# Antibody replacements against a Rhodobacterales putative small protein

The target was a putative small protein from Rhodobacterales: MDTKVAMQGFDLTAKKQIVYVRPVRVKDLPQEVRDQAGGREVLYEVARPDGEQLALTGDRDTAYFLARENDLAPVTLH

The starting antibody Fv, numbered sequentially along each chain, was: VH: EVQLQQSGTVLARPGASVKMSCKASGYTFTSYFMHWVKQRPGQGLEWIGTIYPGDGFISYNQKFKGKAKLTAVTSASTAYMEVSSLTNEDSAVYYCTRIKYSFYYFDSYWGQGTSVTVSS VL: DVLMTQTPLSLPVSLGDQASISCRSSQSLIDFLGTTGLEWYLQKPGQSPKLLIYKVSNRYSGVPDRFSGSGSGTDFTLKISRVEAEDLGVYYCFQLGATSTFGGGTKLEIK

Backbone model:
Amino acid sequence: MDTKVAMQGFDLTAKKQIVYVRPVRVKDLPQEVRDQAGGREVLYEVARPDGEQLALTGDRDTAYFLARENDLAPVTLH
Amino acid sequence: EVQLQQSGTVLARPGASVKMSCKASGYTFTSYFMHWVKQRPGQGLEWIGTIYPGDGFISYNQKFKGKAKLTAVTSASTAYMEVSSLTNEDSAVYYCTRIKYSFYYFDSYWGQGTSVTVSS
Amino acid sequence: DVLMTQTPLSLPVSLGDQASISCRSSQSLIDFLGTTGLEWYLQKPGQSPKLLIYKVSNRYSGVPDRFSGSGSGTDFTLKISRVEAEDLGVYYCFQLGATSTFGGGTKLEIK
């Protein structure tokens, strides 16, 4: 389905681990994170498929930037 | 050892374009962002933009969109920047730099700079 | 784009003084899981910039322990506990991300 097409694209980079980049609403985050959000309503999470959070960034492009900097294969989730 | 070797001094006329190079060695060129930085004489540093040679991703400082164009030739391990429609304000030293931004490792390597002088 | 406002622009000191340089961002820099891309550089005349501090407070290899960085959110500080002659030059804060920004610089110079 949609994930299968993204996974086929990743086969061309077969040695890199997949991570997911998805928007998260600030109101759904712990208070400690909300205090740092600076008025943002949305942050962007970089996470492993098992759910381990690696980073939380202020914009989607920075999440992709950070994934690339760590030899990770970023895939967008909605 | 990581090294960034930049092309030589450029004297240019207003309205022209200049294309400068940054040849990388000592690391896997396609696995790191390459950044470009401007510094006018006696002034501070300005970030221009970055390119990821591995997939061609590029990001620009809004101020330099349309002014600077970043490219890379992976077979030559060389990044390029073209500055167009030159004016006196473009007279500066331009650096390429590899700035690593990872969860566990951070590093920063700078080229020696390319001096560009724009005069009529 | 994030704006980085650095103060003071010039900081005259005597050798052995403590020095403190401030950097303020126009947007809060997220520091979840230690991923804040806030750096400090020193540029000496005729040289390219050299990295001092990364991720707000981590000293780069070979940087003396008299340099320390701190801060969060929008407010960041570089301190030099005892200024030495080799510390003179221009200091820049730098926010690193998909788009990046330098502060305006602080010249550390002898009174």

Every structure here was predicted, and every binding outcome was computed from those models rather than measured.

## The heavy-chain loops at target Phe65, Arg68 and Glu69

The first candidate, heavy-chain p.Phe33Ile, was a predicted regression from the starting design. In CDR-H1, Phe33 had rested against target Phe65, Arg68 and Glu69, all on one helix. The isoleucine version could not be placed reliably, so it is only an inference that a smaller, branched side chain covered this surface less well. Phenylalanine stayed.

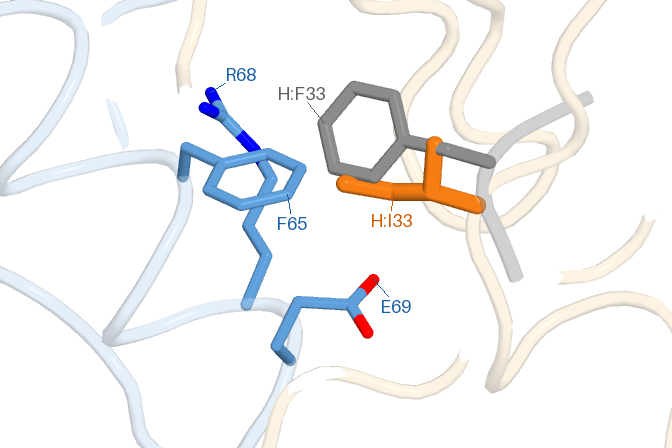
Heavy-chain p.Phe33Ile, with the old side chain in gray, the new one in orange, and target Phe65, Arg68 and Glu69 in blue. Dashes in these pictures mark polar contacts in a single prediction; the text counts only contacts that most of the models share.

Compared with the starting design, the candidate carrying heavy-chain p.Tyr52Gln and p.Ile99Glu plus light-chain p.Ala98Lys showed a large loss of predicted affinity. Heavy-chain Tyr52 had leaned on target Arg68, and heavy-chain Ile99 had grazed target Glu69. Light-chain Ala98 had sat against target Asp61, its backbone hydrogen-bonded to target Thr62. No dependable pose emerged. Losing a ring, adding an acid near a glutamate and crowding a small site were all plausible costs, but none was isolated, and all three replacements were dropped.

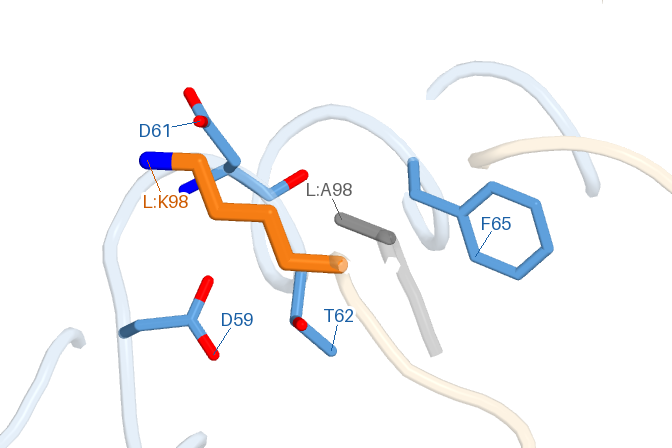
Light-chain p.Ala98Lys laid onto the earlier design's pose, with target Asp59, Asp61, Thr62 and Phe65.

## CDR-L1 beside target Gln36

When light-chain p.Asp31Phe was introduced, predicted binding improved. Asp31 had made a backbone hydrogen bond to target Gln36, whereas the phenylalanine only brushed target Gln36, Leu56 and Thr57. Heavy-chain His35 also lost its contact with target Phe65. These contacts did not explain the gain, although removing a charge from a partly nonpolar neighborhood may have helped. This became the best design so far.

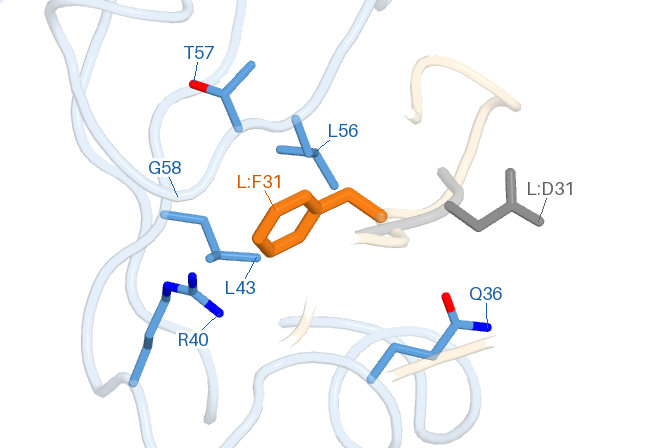
Light-chain p.Asp31Phe among target Gln36, Arg40, Leu43, Leu56 and Thr57.

Once light-chain p.Ser28Tyr was added, the antibody was predicted to bind about as tightly as the best design so far. Serine had hydrogen-bonded to the backbone of target Gln36. Tyrosine lay against that residue instead and kept the backbone hydrogen bond to target Arg40, while heavy-chain Tyr101 gained a backbone hydrogen bond to target Asn70. The gains and the loss may have cancelled, and serine was retained.

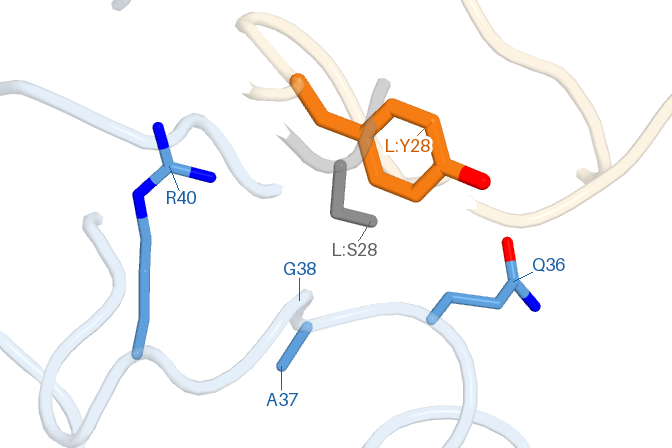
Light-chain p.Ser28Tyr beside target Gln36, Ala37, Gly38 and Arg40.

## CDR-H2 and CDR-L3 along the target helix

With heavy-chain p.Phe57His, the modelled complex seemed about as tightly bound as before. Both rings rested against target Arg68, suggesting that either flat side chain could serve for that CDR-H2 contact. The replacement was not carried forward.

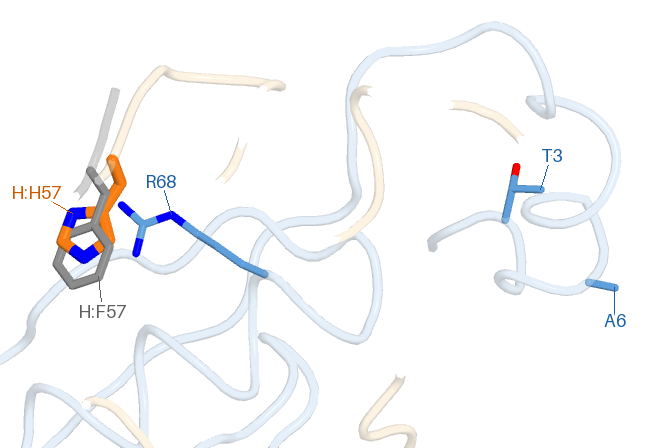
Heavy-chain p.Phe57His with target Thr3, Ala6 and Arg68.

Light-chain p.Gly97Glu was a predicted step back from the best design so far. The CDR-L3 glycine had made only glancing contact with target Thr62 and Phe65. With glutamate the pose shifted, and the new carboxylate lay near target Asp59. Heavy-chain Phe57 reached target Asp61, and light-chain Phe31 gained packing with target Gln36 and a backbone-to-backbone hydrogen bond with target Leu56. In this pose, repulsion between the acids probably outweighed those additions, and the candidate was set aside.

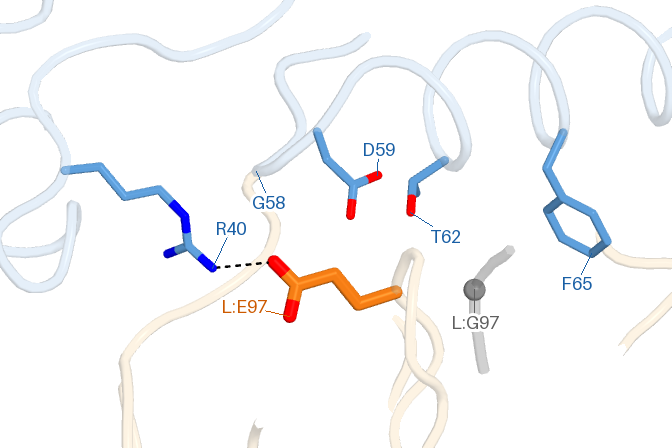
Light-chain p.Gly97Glu near target Gly58, Asp59, Thr62 and Phe65.

## Side chains around target Phe65 and Arg40

Relative to the best design so far, the candidate with light-chain p.Gln27Ser, p.Thr35Val and p.Leu96Tyr showed a steep fall in computed affinity. Gln27 had skimmed target Arg40, Thr35 had contacted target Ala55, and Leu96 had lain against target Phe65. The variant gave no trustworthy pose. A bulky tyrosine might have crowded the helix, but the loss could not be assigned to any one replacement, and none was kept.

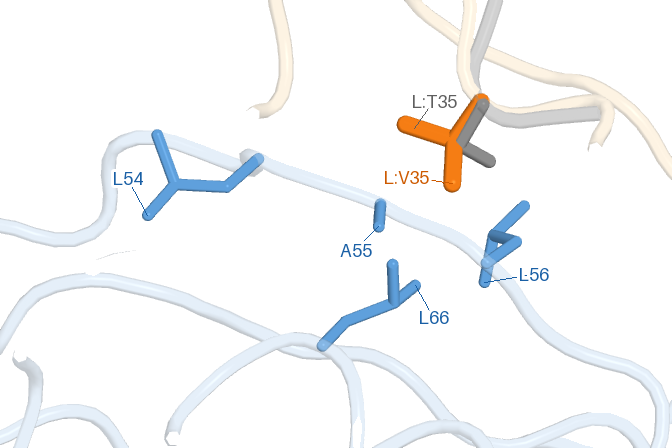
Light-chain p.Thr35Val with target Leu54, Ala55, Leu56 and Leu66.

When heavy-chain p.Phe33Val went into the best design so far, predicted binding declined. Valine still met target Phe65 and Glu69 but no longer reached Arg68. Elsewhere, heavy-chain His35 regained target Phe65, heavy-chain Tyr101 made a backbone hydrogen bond to target Asn70, and light-chain Ile30 met target Thr57. Together with the isoleucine result, this suggested that the ring's reach mattered in this arrangement, and phenylalanine again stayed.

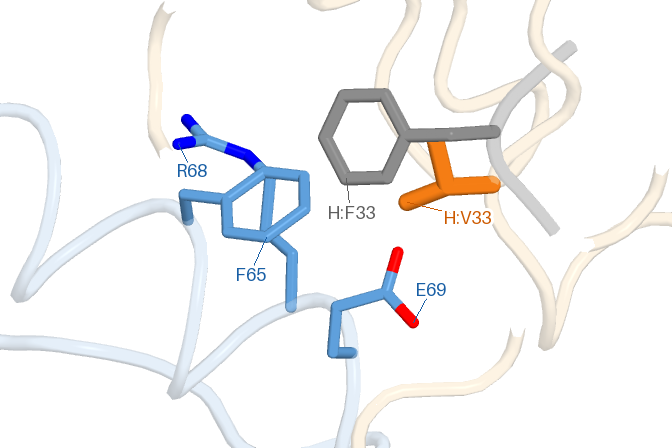
Heavy-chain p.Phe33Val facing target Phe65, Arg68 and Glu69.

Once light-chain p.Ser28Arg was introduced, the antibody became a weaker predicted binder. Arginine lay along target Gln36 and Gly38 but lost serine's hydrogen bonds to target Gln36 and Arg40. A new salt bridge between heavy-chain Lys100 and target Asp71 did not rescue it. Since tyrosine had kept the Arg40 bond and been tolerated, losing that bond or placing a positive charge beside it was the likelier cost. Serine remained.

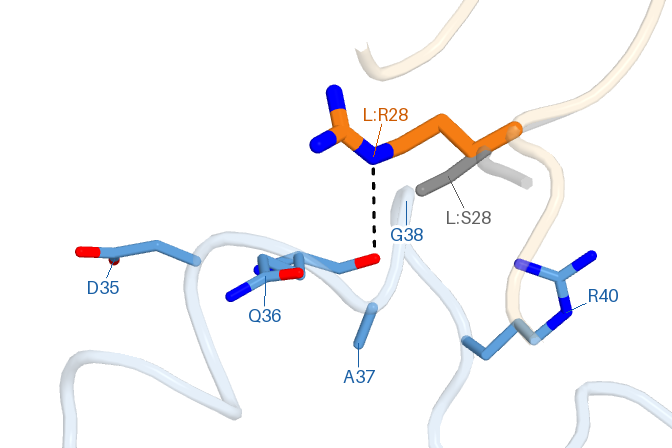
Light-chain p.Ser28Arg alongside target Asp35, Gln36, Gly38 and Arg40.

With light-chain p.Gly97Ser, the predicted complex seemed roughly as tight as the best design so far. Serine settled against target Thr62, which glycine had only grazed, and heavy-chain His35 recovered its contact with target Phe65. A small neutral side chain apparently fitted without adding much, and it was not adopted.

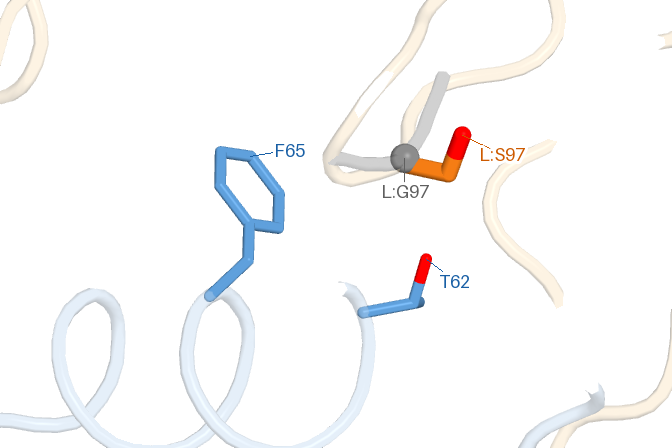
Light-chain p.Gly97Ser next to target Thr62 and Phe65.

## CDR-H1, CDR-L1 and CDR-L3 across the site

Heavy-chain p.Phe33Val combined with light-chain p.Phe32Tyr and p.Gly97Glu was a predicted improvement on the best design so far. The pose shifted. Heavy-chain Val33 lacked the old ring's contact with target Arg68, but touched target Phe65 and Glu69 and added a backbone hydrogen bond to the latter. Light-chain Tyr32 contacted target Glu32, Val33 and Leu56, where phenylalanine had met only target Val33. Light-chain Glu97 replaced glycine's faint helix contacts with a backbone-to-backbone hydrogen bond to target Gly58.

The changes spread further. Heavy-chain Thr50 and Tyr52 closed onto target Phe65, and heavy-chain Asp55 hydrogen-bonded to target Tyr64. Packing was lost between heavy-chain Phe57 and target Arg68, heavy-chain Lys100 and target Glu69, and light-chain Leu96 and target Phe65.

The valine and glutamate had each been unfavorable alone, so their effects appeared to depend on the surrounding residues and pose. The tyrosine was never tested alone, so the credit belonged to the combination. All three were carried forward.

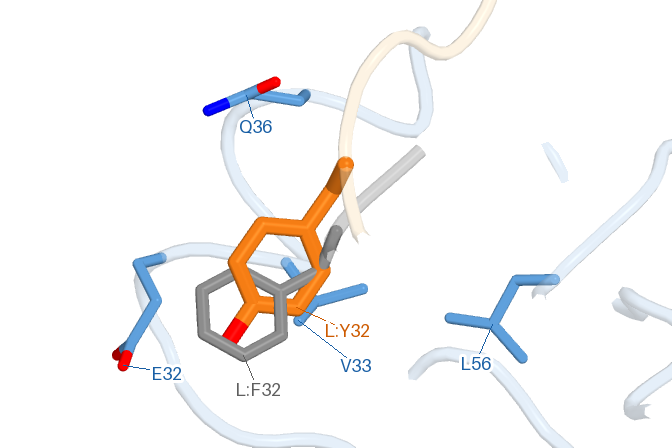
Light-chain p.Phe32Tyr with target Glu32, Val33, Gln36 and Leu56.

## CDR-H2 at target Asp61

Compared with this new best design, the candidate carrying heavy-chain p.Phe57His showed a gain in predicted affinity. In the shifted pose, Phe57 had been lying against target Asp61, Tyr64 and Phe65. Histidine preserved the aromatic contacts and hydrogen-bonded to Asp61. Light-chain Tyr32 took over contact with target Gln53 from light-chain Leu33, light-chain Thr99 met target Asp59, and heavy-chain Tyr101 lost its packing against target Glu69. The same replacement had been neutral earlier, probably because the polar ring then lacked a hydrogen-bond partner. This time it was kept.

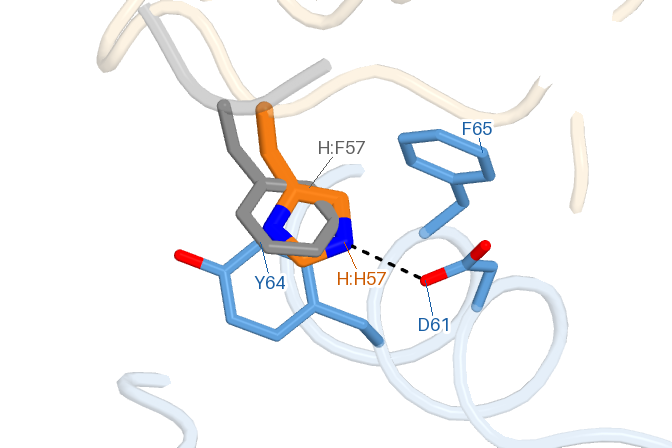
Heavy-chain p.Phe57His beside target Asp61, Tyr64 and Phe65.

When heavy-chain p.Ser59Lys was introduced, computed binding weakened. Both side chains contacted target Asp61 and Phe65, but lysine exchanged serine's hydrogen bond to Asp61 for a salt bridge. Light-chain Ile30 and Leu33 gained contacts with target Arg40 and Ala55, respectively, and light-chain Thr99 traded packing for a hydrogen bond at target Asp59. The contacts alone did not account for the decline. Stripping water from a long, flexible, charged side chain may have cost more than the bridge returned, and serine stayed.

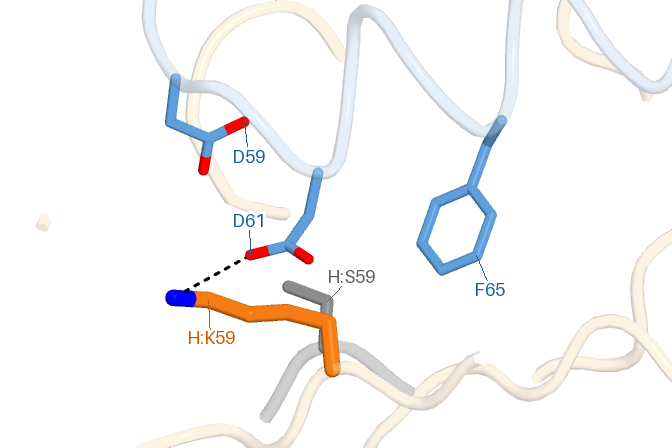
Heavy-chain p.Ser59Lys near target Asp59, Asp61 and Phe65.

## The CDR3 loops and the target backbone

Once heavy-chain p.Lys100Asn was in place, the antibody was predicted to be neither clearly tighter nor weaker. Lysine had hydrogen-bonded to the backbone of target Glu69, which the shorter asparagine scarcely reached. Heavy-chain Phe103 gained a backbone hydrogen bond to target Asn70, possibly compensating. Lysine was retained.

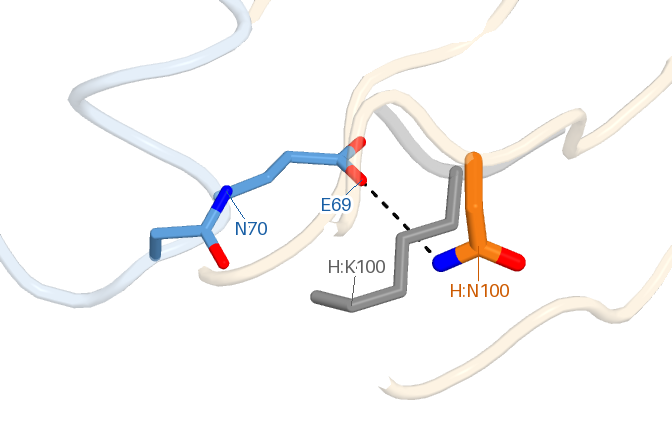
Heavy-chain p.Lys100Asn with target Glu69 and Asn70.

With light-chain p.Glu97Gln, the modelled complex seemed about as tightly bound as the best design so far. Glutamine preserved the backbone-to-backbone hydrogen bond with target Gly58. Heavy-chain Phe103 gained a backbone hydrogen bond to target Asn70, and light-chain Leu33 touched target Gln53 again. The negative charge therefore appeared dispensable in this pose, though glutamate stayed.

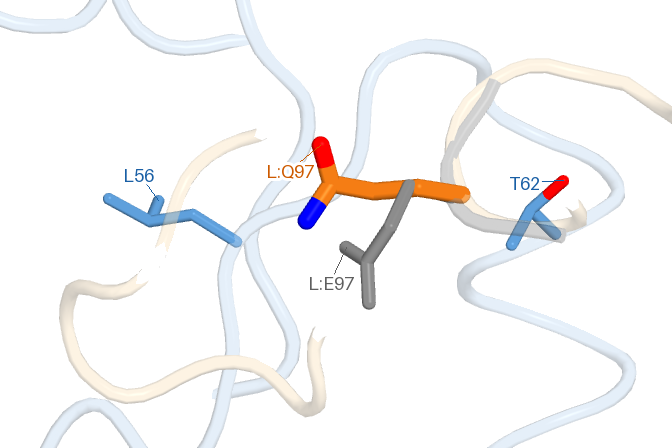
Light-chain p.Glu97Gln with target Leu56 and Thr62.

## The whole interface

The best design overall carried heavy-chain p.Phe33Val and p.Phe57His with light-chain p.Asp31Phe, p.Phe32Tyr and p.Gly97Glu. It had a confidently modelled interface and was predicted to bind far better than the start.

Its sequence was: VH: EVQLQQSGTVLARPGASVKMSCKASGYTFTSYVMHWVKQRPGQGLEWIGTIYPGDGHISYNQKFKGKAKLTAVTSASTAYMEVSSLTNEDSAVYYCTRIKYSFYYFDSYWGQGTSVTVSS VL: DVLMTQTPLSLPVSLGDQASISCRSSQSLIFYLGTTGLEWYLQKPGQSPKLLIYKVSNRYSGVPDRFSGSGSGTDFTLKISRVEAEDLGVYYCFQLEATSTFGGGTKLEIK

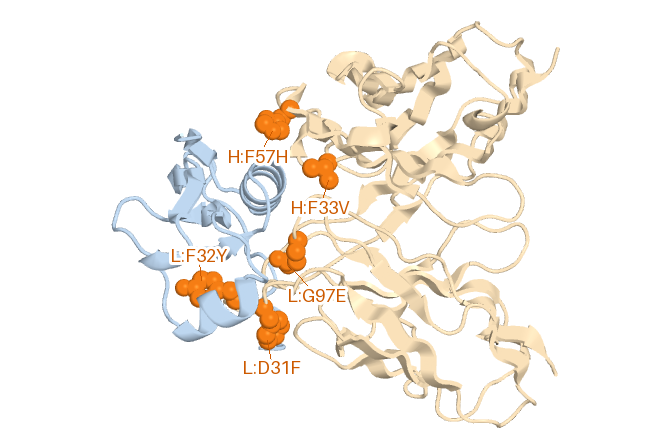
The final complex, with the target in pale blue, the antibody in pale orange, and side chains that differ from the start as orange spheres.

The predictions favored covering the target helix from Asp61 to Asn70 with nonpolar packing bordered by hydrogen bonds. Heavy-chain Val33, Thr50, Tyr52 and Tyr101 surrounded target Phe65, while heavy-chain Phe103 covered target Leu54, Leu66 and Leu72. Heavy-chain Asp55 supplied an acid for target Arg68. At target Asp61, the preferred heavy-chain partners were a polar ring at position 57 and a small hydroxyl at 59.

On the light chain, the models favored aromatic residues at 31 and 32, near target Gln36, Val33 and Leu56. They also retained backbone hydrogen bonds from position 28 to target Arg40 and from position 97, as glutamate or glutamine, to target Gly58.

The predictions argued against arginine at light-chain 28, lysine at heavy-chain 59, and an acid left close to target Asp59. A smaller side chain at heavy-chain 33 and glutamate at light-chain 97 were disfavored singly, and were favored only together with light-chain Tyr32 in a shifted pose. After such a shift, earlier replacements were worth testing again.